Student: A phenylalanine on a loop of the target, a toxin, sits among side chains from both the heavy chain (HC) and the light chain (LC) of an antibody Fv. Numbering runs sequentially along each chain.

The toxin: MKITFAYDKKAQKPHYLVRHRGVDKREFEEVFSGAMVVIGQRGSVLKAVGRTFRGRFLTVVFIRRGGDQYHVVTAWPSKRKQILLWHREMKRR

The starting Fv: VH: EVQLVQSGAEVKKPGESLKISCKGSGYTFTNKFIGWVRQMPGKGLEWMGMILLSSGNTRYSPSFQGQVTISADKSITTAYLQWSSLKASDTAMYYCARLPFNTNPKDPYPWGQGTLVTVSS VL: DIVMTQTPLSSPVTLGQPASISCRSSQSLELYGLYVDLSWLQQRPGQPPRLLIYKASDRASGVPDRFSGSGAGTDFTLKISRVEAEDVGVYYCMQSLQLPLTFGGGTKVEIK

A model of the two together, with the target as the first chain:
């Protein structure tokens, strides 16, 4: 699994850190290793919800670049509505 | 056939180091986590921690944090459990397993056959 | 940590008769009333554990339909409708809602 991050040149750090400083890089590895629920798509860009090992939910905007390669555009802690969509899909699967 | 195959039984003395292995086959484990579970003689199951093979991202049970090291070699689809200095109380059966976390009904959740570790003077 | 409490400790059963095993969690394993992070494992004598039930009630692949799981919230039950000789062993519940993953203390099923 290879994960790359869109970079905010003005702030000199990944976009997800500019918006949400409490997201750990390891959480992306956990989310991409588990079940994800796609809640939106625009071209090659996916918006999906996943659960971390500690139970936190992340909404991730990313591009899948074939196989186990992911390019994260941005991410944030999921809101209640997004978490509910994940649970509904997991119950249905 | 989806399998987790563990290294063989070990007989050790207190103070010795040990590294046991768990190799996955028949399924793509590299983007999956593998857990380690201890079973002391005549006792129940205890979760020790888990590792994501592709990255080495590791989570420990608080009871085992600092007591063991969990590691991986993704090139051979293998997880490891190791002690720097064994104690007699480390005598137990040790299992690796893919535990049902964020469960997907079509994924396999195999257990290794176990590695018996005996620590005695 | 979520504490998992199993009863009974031992369940001696006559062949062909039902067995019922209870598991109680120290907090709800249901999120939003939809997804339940409760599994049941079987450990036959001298063997590693194997997954029997996940999501409280869904049988894993290859598990006979005499095994059924039920429950919600904090109270869960594993039932064996007709115990066979191969069902002898120790049964564990496990929660996977949060880390650390925790197991019940086990219930030994044996033939009397």
């Amino acid at each position: 699994m290879k994960i790359t991050f869109a970079y905010d040149k003005k702030a000199q750090k990944p976009h997800y850190l500019v918006r949400h400083r409490g997201v750990d890089k390891r959480e992306f590895e956990e989310v991409f290793s588990g079940a994800m629920v796609v809640i939106g798509q625009r071209g090659s860009v996916l918006k999906a919800v996943g659960r971390t090992f500690r139970g936190r939910f992340l909404t991730v905007v990313f591009i899948r670049r074939g196989g186990d390669q992911y390019h994260v555009v941005t991410a944030w802690p999921s809101k209640r509505k997004q978490i509910l969509l994940w649970h509904r899909e997991m119950k249905r699967r | 056939e989806v399998q987790l195959v563990q290294s063989g039984a070990e007989v050790k003395k207190p103070g010795e180091s040990l590294k046991i292995s768990c190799k996955g086959s028949g399924y793509t484990f590299t983007n999956k986590f593998i857990g380690w579970v201890r079973q002391m003689p005549g006792k129940g199951l205890e979760w020790m921690g888990m590792i994501l093979l592709s990255s080495g991202n590791t989570r420990y049970s608080p009871s085992f944090q600092g007591q063991v090291t969990i590691s991986a070699d993704k090139s051979i689809t293998t997880a490891y459990l190791q002690w720097s200095s064994l104690k007699a109380s480390d005598t137990a059966m040790y299992y690796c397993a893919r535990l049902p976390f964020n469960t997907n009904p079509k994924d396999p959740y195999p257990w290794g056959q176990g590695t018996l570790v005996t620590v005695s003077s | 940590d979520i504490v998992m409490t199993q009863t009974p400790l031992s369940s001696p059963v006559t062949l062909g008769q039902p067995a019922s095993i209870s598991c109680r969690s120290s907090q709800s394993l249901e999120l939003y009333g939809l997804y339940v992070d409760l599994s049941w494992l079987q450990q036959r004598p001298g063997q590693p554990p194997r997954l029997l039930i996940y999501k409280a009630s869904d049988r894993a692949s290859g598990v006979p339909d005499r095994f059924s799981g039920s429950g919600a919230g904090t109270d869960f039950t594993l039932k064996i409708s007709r115990v066979e000789a191969e069902d002898v062993g120790v049964y564990y519940c496990m929660q996977s809602l949060q880390l650390p993953l925790t197991f019940g203390g086990g219930t030994k099923v044996e033939i009397k």

What surrounds that residue?

Tutor: That is toxin Phe53, and HC Phe33, Met50 and Phe101 gather around it with LC Leu99. CDR-H2 meets the toxin helix bearing Arg26, Glu29 and Glu30, while CDR-L1 and CDR-L2 lie along its C-terminal helix. All structures and binding changes here come from computer prediction, with nothing measured at the bench. We compare each mutant with the parent, meaning the best design so far.

Student: What does LC p.Leu31Glu + p.Tyr32Leu do?

Tutor: It is predicted to bind better and becomes the parent. In CDR-L1, Glu31 rests against toxin His87 as the leucine does. Tyr32 spans toxin Arg80, Ile83, Leu84 and His87, whereas the smaller Leu32 keeps just Leu84 and His87. Broader contact need not be better, then, though neither swap can take the credit alone.

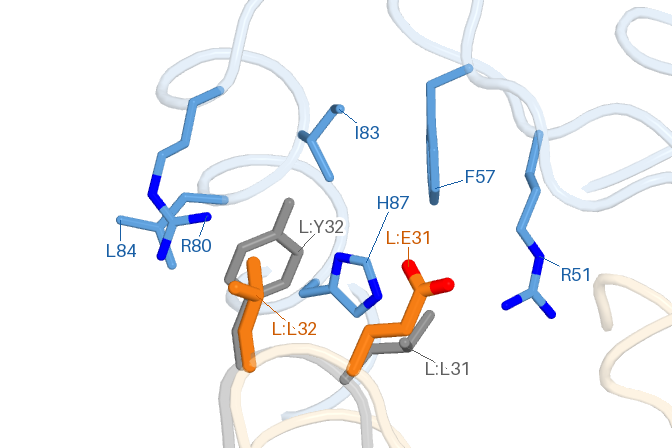
LC p.Leu31Glu + p.Tyr32Leu, with old side chains in gray, new ones in orange and toxin residues, including Arg51, Leu84 and His87, in blue. In every panel, a dashed line is a polar contact in that particular model; the description keeps to bonds found in a majority of the models.

Student: And LC p.Lys55Glu, in CDR-L2?

Tutor: Predicted affinity is far lower. LC Lys55 hydrogen-bonds to the backbone of toxin Met90 and Arg93 and leans on Lys91. The mutant has no reliable placement, but the free carbonyls at the end of a helix would plausibly welcome an amine and repel a carboxylate.

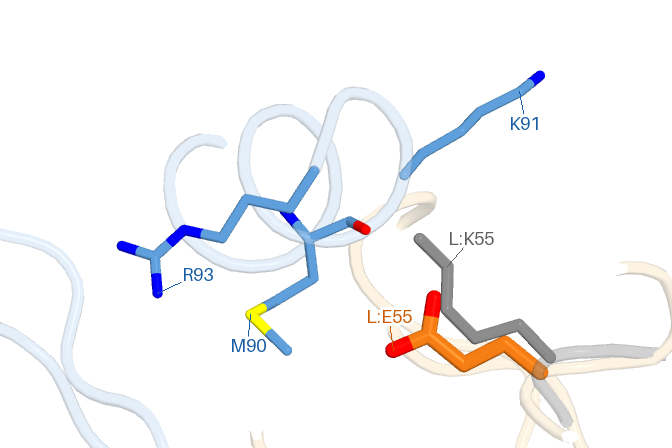
LC p.Lys55Glu laid onto the parent's pose, beside toxin Met90, Lys91 and Arg93.

Student: What about LC p.Lys55Tyr?

Tutor: It is predicted to bind far worse, and its docking is uncertain. Tyrosine can donate a hydrogen bond, but one hydroxyl on a rigid ring probably cannot replace an amine that serves several toxin carbonyls.

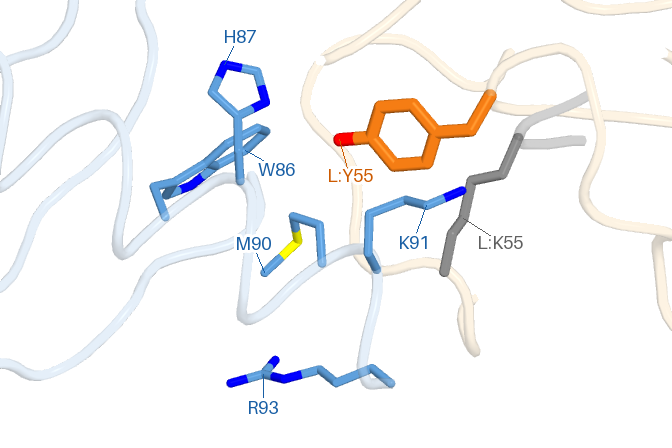
LC p.Lys55Tyr near toxin Trp86, His87, Met90, Lys91 and Arg93.

Student: How does HC p.Asn102Asp fare?

Tutor: This CDR-H3 swap is predicted to be severely damaging. Asn102 hydrogen-bonds to both the side chain and backbone of toxin Arg51, and pairs backbone to backbone with toxin Ala35. An acid looks attractive beside arginine, yet the mutant yields no trustworthy complex, so the cause stays open.

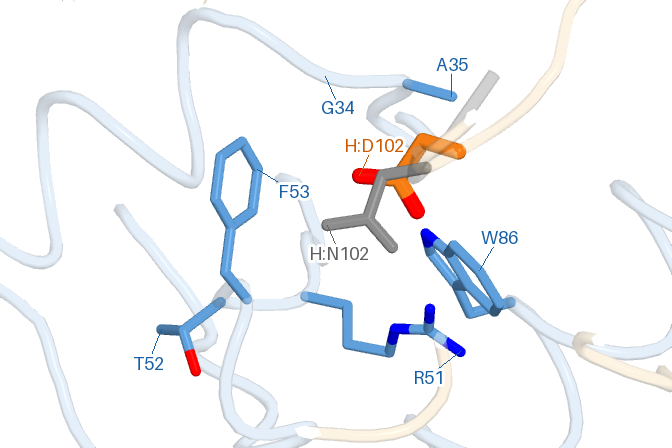
HC p.Asn102Asp among toxin Ala35, Arg51, Thr52 and Phe53.

Student: What happens with LC p.Lys55Trp?

Tutor: Predicted affinity drops steeply, with no dependable pose to inspect. The bulky, uncharged indole presumably cannot reproduce lysine's bonds to the toxin backbone.

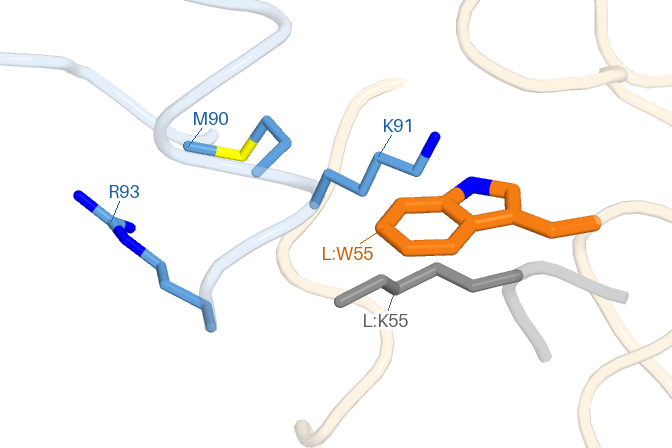
LC p.Lys55Trp beside toxin Met90, Lys91 and Arg93.

Student: And HC p.Pro105Arg + LC p.Leu32Met?

Tutor: The pair is predicted to bind worse. HC Arg105 keeps proline's contact with toxin Arg93, LC Met32 adds toxin Arg80 to the leucine's contacts, and the LC Leu97 backbone gains a hydrogen bond to toxin Arg51. Those gains don't explain the decline. Losing proline's rigidity or bringing two arginines together may cost something, but the swaps aren't separated.

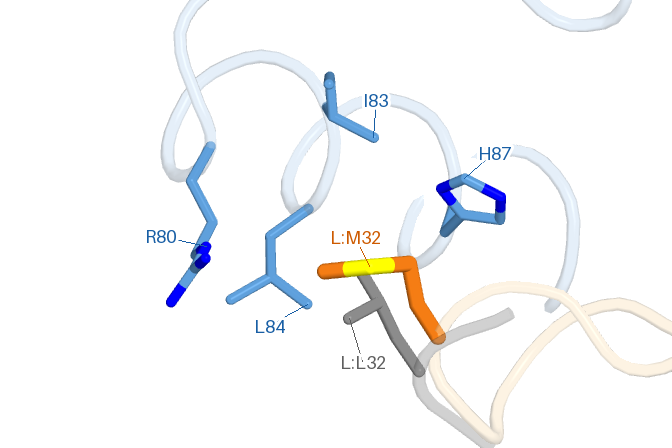
LC p.Leu32Met against toxin Arg80, Ile83, Leu84 and His87.

Student: What of HC p.Lys32Arg + p.Asn104Tyr?

Tutor: Predicted affinity is much lower. In the parent, HC Lys32 has no lasting contact with the toxin, while HC Asn104 touches toxin Ala35 and hydrogen-bonds to Arg93. Tyrosine might crowd that spot, but the mutant cannot be placed with confidence, and either swap could be responsible.

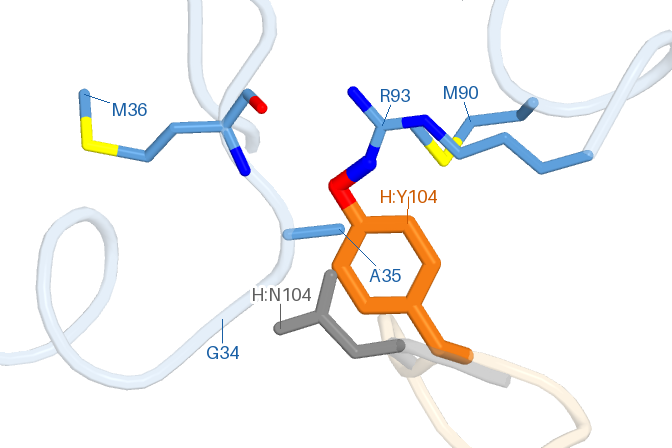
HC p.Asn104Tyr near toxin Gly34, Ala35, Met90 and Arg93.

Student: How about HC p.Asn57Asp, in CDR-H2?

Tutor: It is predicted to be advantageous and is carried forward. Asn57 lies against toxin Arg26 and hydrogen-bonds to Glu29. Asp57 instead sits against Glu29 despite their like charges, and HC Arg59 gains packing against toxin Glu30. Nearby toxin Arg26 may favor an acid, but this mutant's contacts don't clearly explain the gain.

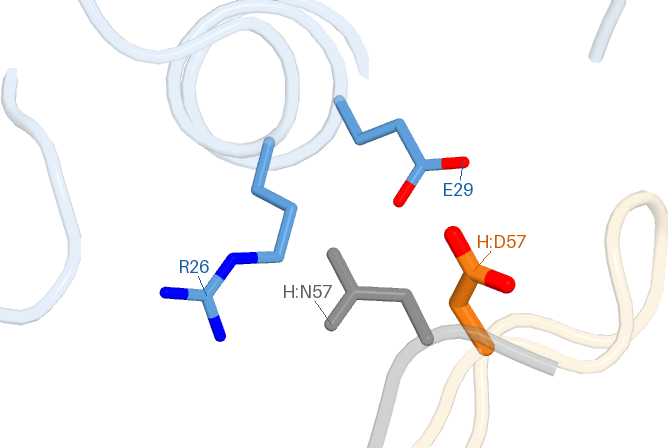
HC p.Asn57Asp with toxin Arg26 and Glu29.

Student: What does HC p.Lys106Ser do?

Tutor: It is predicted to be tolerated, with no real change, so the parent stays. This CDR-H3 lysine only grazes toxin Arg93, and serine makes no consistent contact, so there seems little to lose.

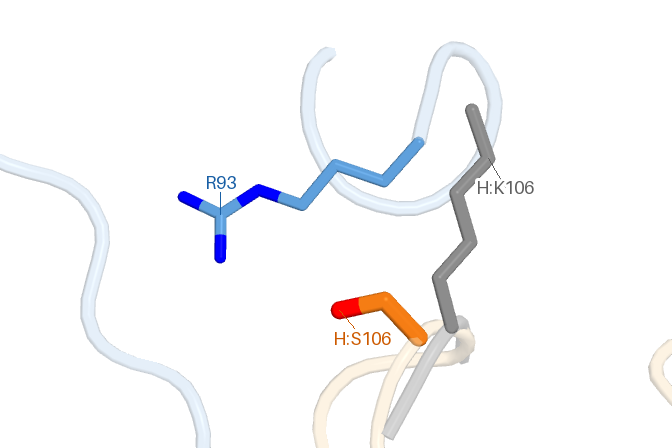
HC p.Lys106Ser with toxin Arg93.

Student: And HC p.Arg59Ile?

Tutor: That mutant is predicted to bind worse. HC Arg59 forms a salt bridge with toxin Glu30 and lies against Phe53. Isoleucine keeps only the Phe53 contact, and HC Leu52 and Asp57 lose some packing too. The salt bridge appears worth having, even with toxin Arg26 close by.

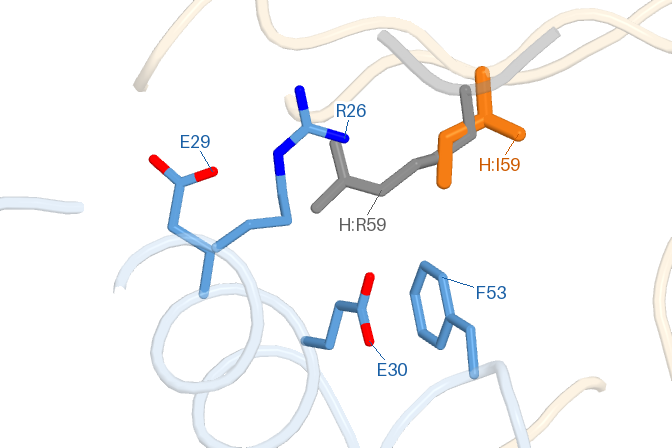
HC p.Arg59Ile among toxin Arg26, Glu29, Glu30 and Phe53.

Student: What about HC p.Asn102Lys?

Tutor: Predicted affinity is about the same, and the parent is kept. Lysine retains the backbone bond to toxin Ala35 and still lies along Arg51, despite the like charge. The hydrogen bonds to toxin Arg51 and Thr52 go, as does the salt bridge from LC Asp37 to Arg51. Asparagine's particular bonds therefore look dispensable, and their loss alone is unlikely to explain the aspartate result.

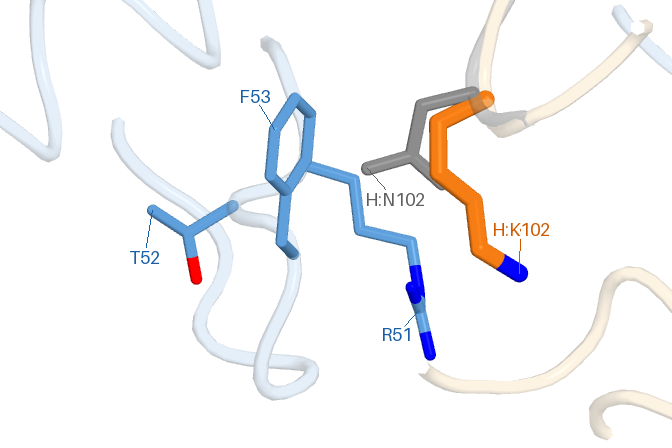
HC p.Asn102Lys beside toxin Arg51, Thr52 and Phe53.

Student: How does HC p.Leu52Trp turn out?

Tutor: It is predicted to be very damaging. This CDR-H2 leucine fits against toxin Met1 and Glu29. No convincing complex emerges with tryptophan, which may simply be too large for the space.

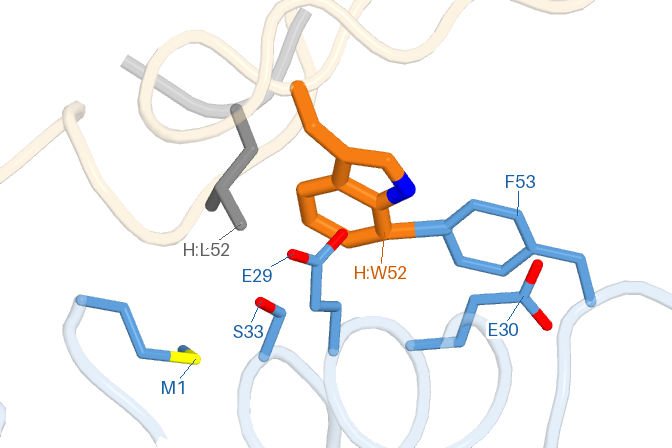
HC p.Leu52Trp near toxin Met1, Glu29, Ser33 and Phe53.

Student: And LC p.Tyr35Asn, in CDR-L1?

Tutor: Predicted affinity is higher, making this the new parent. Tyrosine rests on toxin Trp86 and Met90, whereas asparagine settles against His87 and hydrogen-bonds to the backbone of His87 and Lys91. Among other shifts, toxin Arg51 trades its salt bridge with LC Asp37 for a bond to the LC Leu97 backbone. A small amide seems to suit the exposed end of this helix better than a ring.

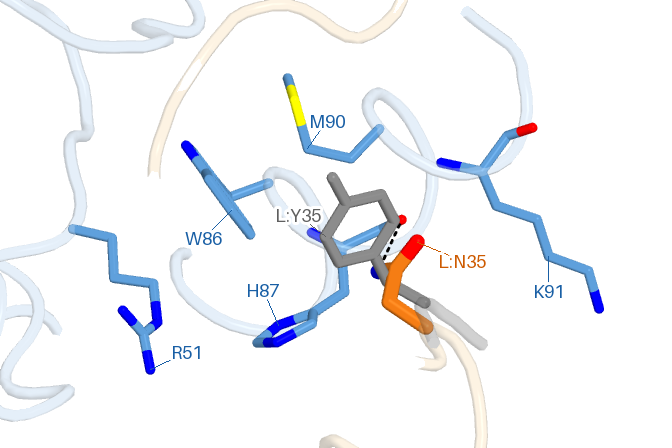
LC p.Tyr35Asn with toxin Trp86, His87, Met90 and Lys91.

Student: What does LC p.Lys55Trp do in this parent?

Tutor: Again it is predicted to bind far worse. Here lysine bonds to the backbone of toxin Met90, Lys91 and Arg93. Tryptophan merely lies against Met90 and Lys91, and LC Asn35 loses its bond to Lys91 as well. That supports the idea that packing cannot stand in for these hydrogen bonds.

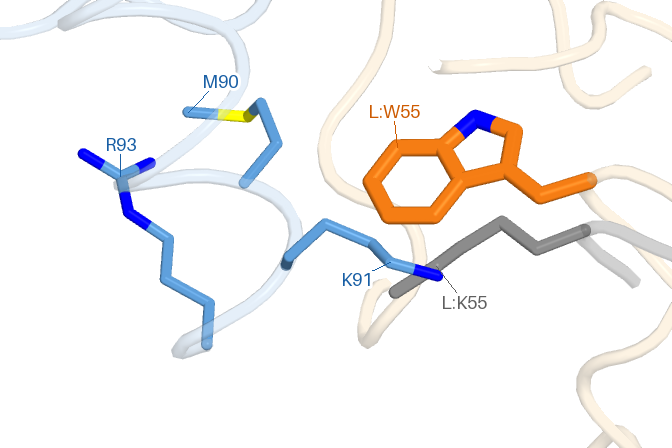
LC p.Lys55Trp with toxin Met90, Lys91 and Arg93.

Student: How about HC p.Leu52Gln?

Tutor: Predicted affinity falls sharply. Glutamine gives up leucine's packing against toxin Met1 and Glu29, only brushing Met1 and Ser33. HC Asn31 also loses Met1, and HC Ser55 and Asp57 lose their hold on Glu29. Together with the tryptophan result, this suggests that a medium-sized hydrophobic side chain seats the whole patch.

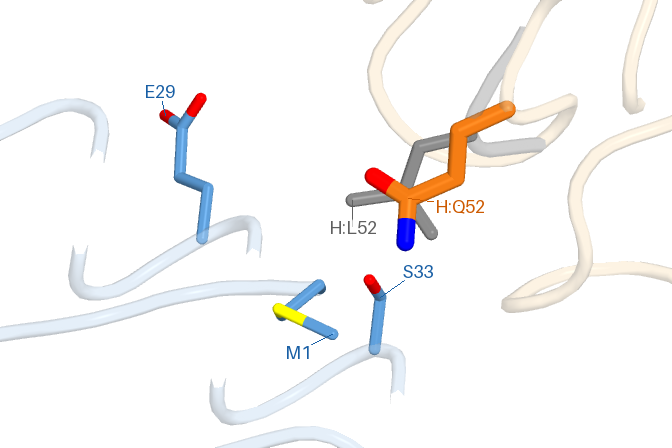
HC p.Leu52Gln beside toxin Met1, Glu29 and Ser33.

Student: And HC p.Thr103Tyr + LC p.Leu32Met?

Tutor: Together they are predicted to be strongly damaging. HC position 103 exchanges a faint touch on toxin Ala35 for one on Met90, while LC Met32 adds toxin Arg80 and Ile83. Salt bridges form elsewhere, but HC Asn102 loses its backbone bond to toxin Ala35, and both it and HC Arg59 leave Phe53. CDR-H3 may be displaced, though neither swap is tested alone.

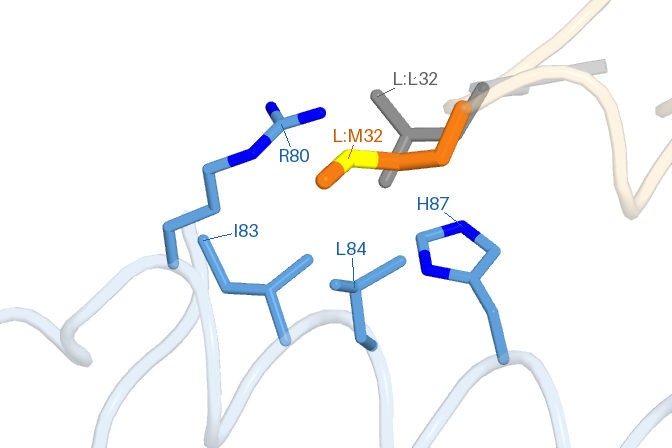
LC p.Leu32Met alongside toxin Arg80, Ile83, Leu84 and His87.

Student: What happens with LC p.Leu34Gly?

Tutor: It is predicted to bind worse. The CDR-L1 leucine covers toxin His87, while glycine scarcely reaches Lys91. Its loop neighbors pick up contacts, but LC Asn35 and Lys55 lose their bonds to the toxin Lys91 backbone, and Lys55 also loses Arg93. A more flexible loop may unsettle that network.

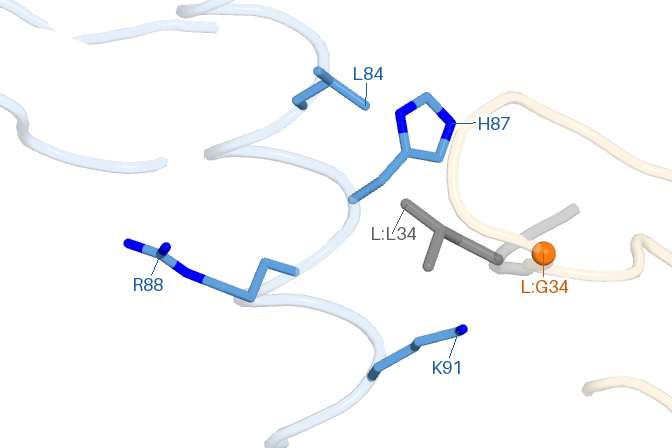
LC p.Leu34Gly near toxin Leu84, His87, Arg88 and Lys91.

Student: What about HC p.Asp57Pro + p.Thr58Asn?

Tutor: Predicted affinity is lower. In this parent, HC Asp57 forms a salt bridge with toxin Arg26, and the HC Thr58 backbone hydrogen-bonds to the same arginine. Both links vanish: Pro57 only rests on toxin Glu29, and Asn58 skims Arg26. HC Leu52 and Ser55 also let go of Glu29. Lost charge or an altered backbone could account for it, and the blame cannot be divided.

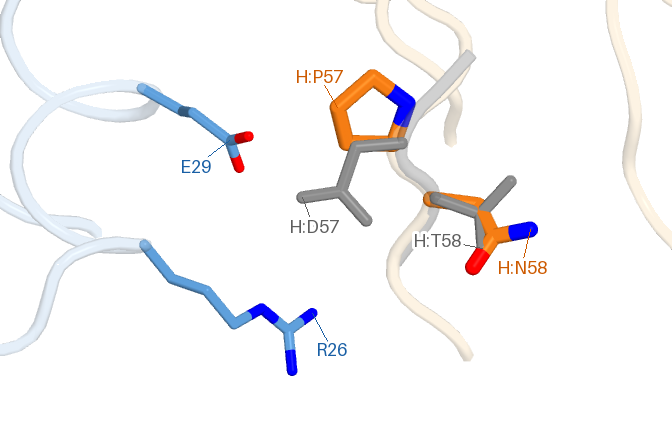
HC p.Asp57Pro + p.Thr58Asn with toxin Arg26 and Glu29.

Student: Which design ranks highest overall?

Tutor: The one with HC p.Asn57Asp and LC p.Leu31Glu + p.Tyr32Leu + p.Tyr35Asn, which is predicted to bind far better than the start. Its interface is modelled with confidence and includes a salt bridge from LC Glu31 to toxin Arg51.

Its sequence: VH: EVQLVQSGAEVKKPGESLKISCKGSGYTFTNKFIGWVRQMPGKGLEWMGMILLSSGDTRYSPSFQGQVTISADKSITTAYLQWSSLKASDTAMYYCARLPFNTNPKDPYPWGQGTLVTVSS VL: DIVMTQTPLSSPVTLGQPASISCRSSQSLEELGLNVDLSWLQQRPGQPPRLLIYKASDRASGVPDRFSGSGAGTDFTLKISRVEAEDVGVYYCMQSLQLPLTFGGGTKVEIK

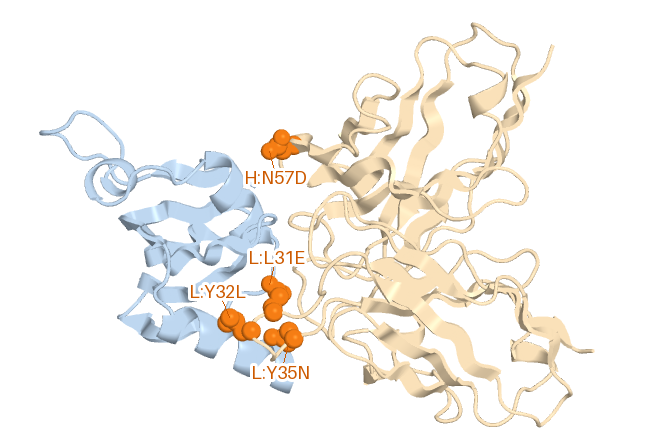
The whole final complex, with the toxin in pale blue, the Fv in pale orange and side chains that differ from the start as orange spheres.

Student: So what does this toxin want from a binder?

Tutor: The predictions favor hydrogen-bond donors for the backbone at the end of its C-terminal helix: lysine at LC 55 and asparagine at LC 35, with LC Leu34 against toxin His87. On the HC side, they favor leucine at 52, an acid at 57 for toxin Arg26 and arginine at 59 for toxin Glu30. LC Glu31 and Leu32 are supported only as a pair. The hydrophobic cluster around toxin Phe53 persists, although no swap tests HC Phe33, Met50, Phe101 or LC Leu99.

They disfavor an acid or aromatic ring at LC 55, glycine at LC 34, a very bulky or polar residue at HC 52, and isoleucine at HC 59. At HC 102, whose backbone pairs with toxin Ala35, they accept asparagine or lysine but weigh heavily against aspartate, even with toxin Arg51 beside it.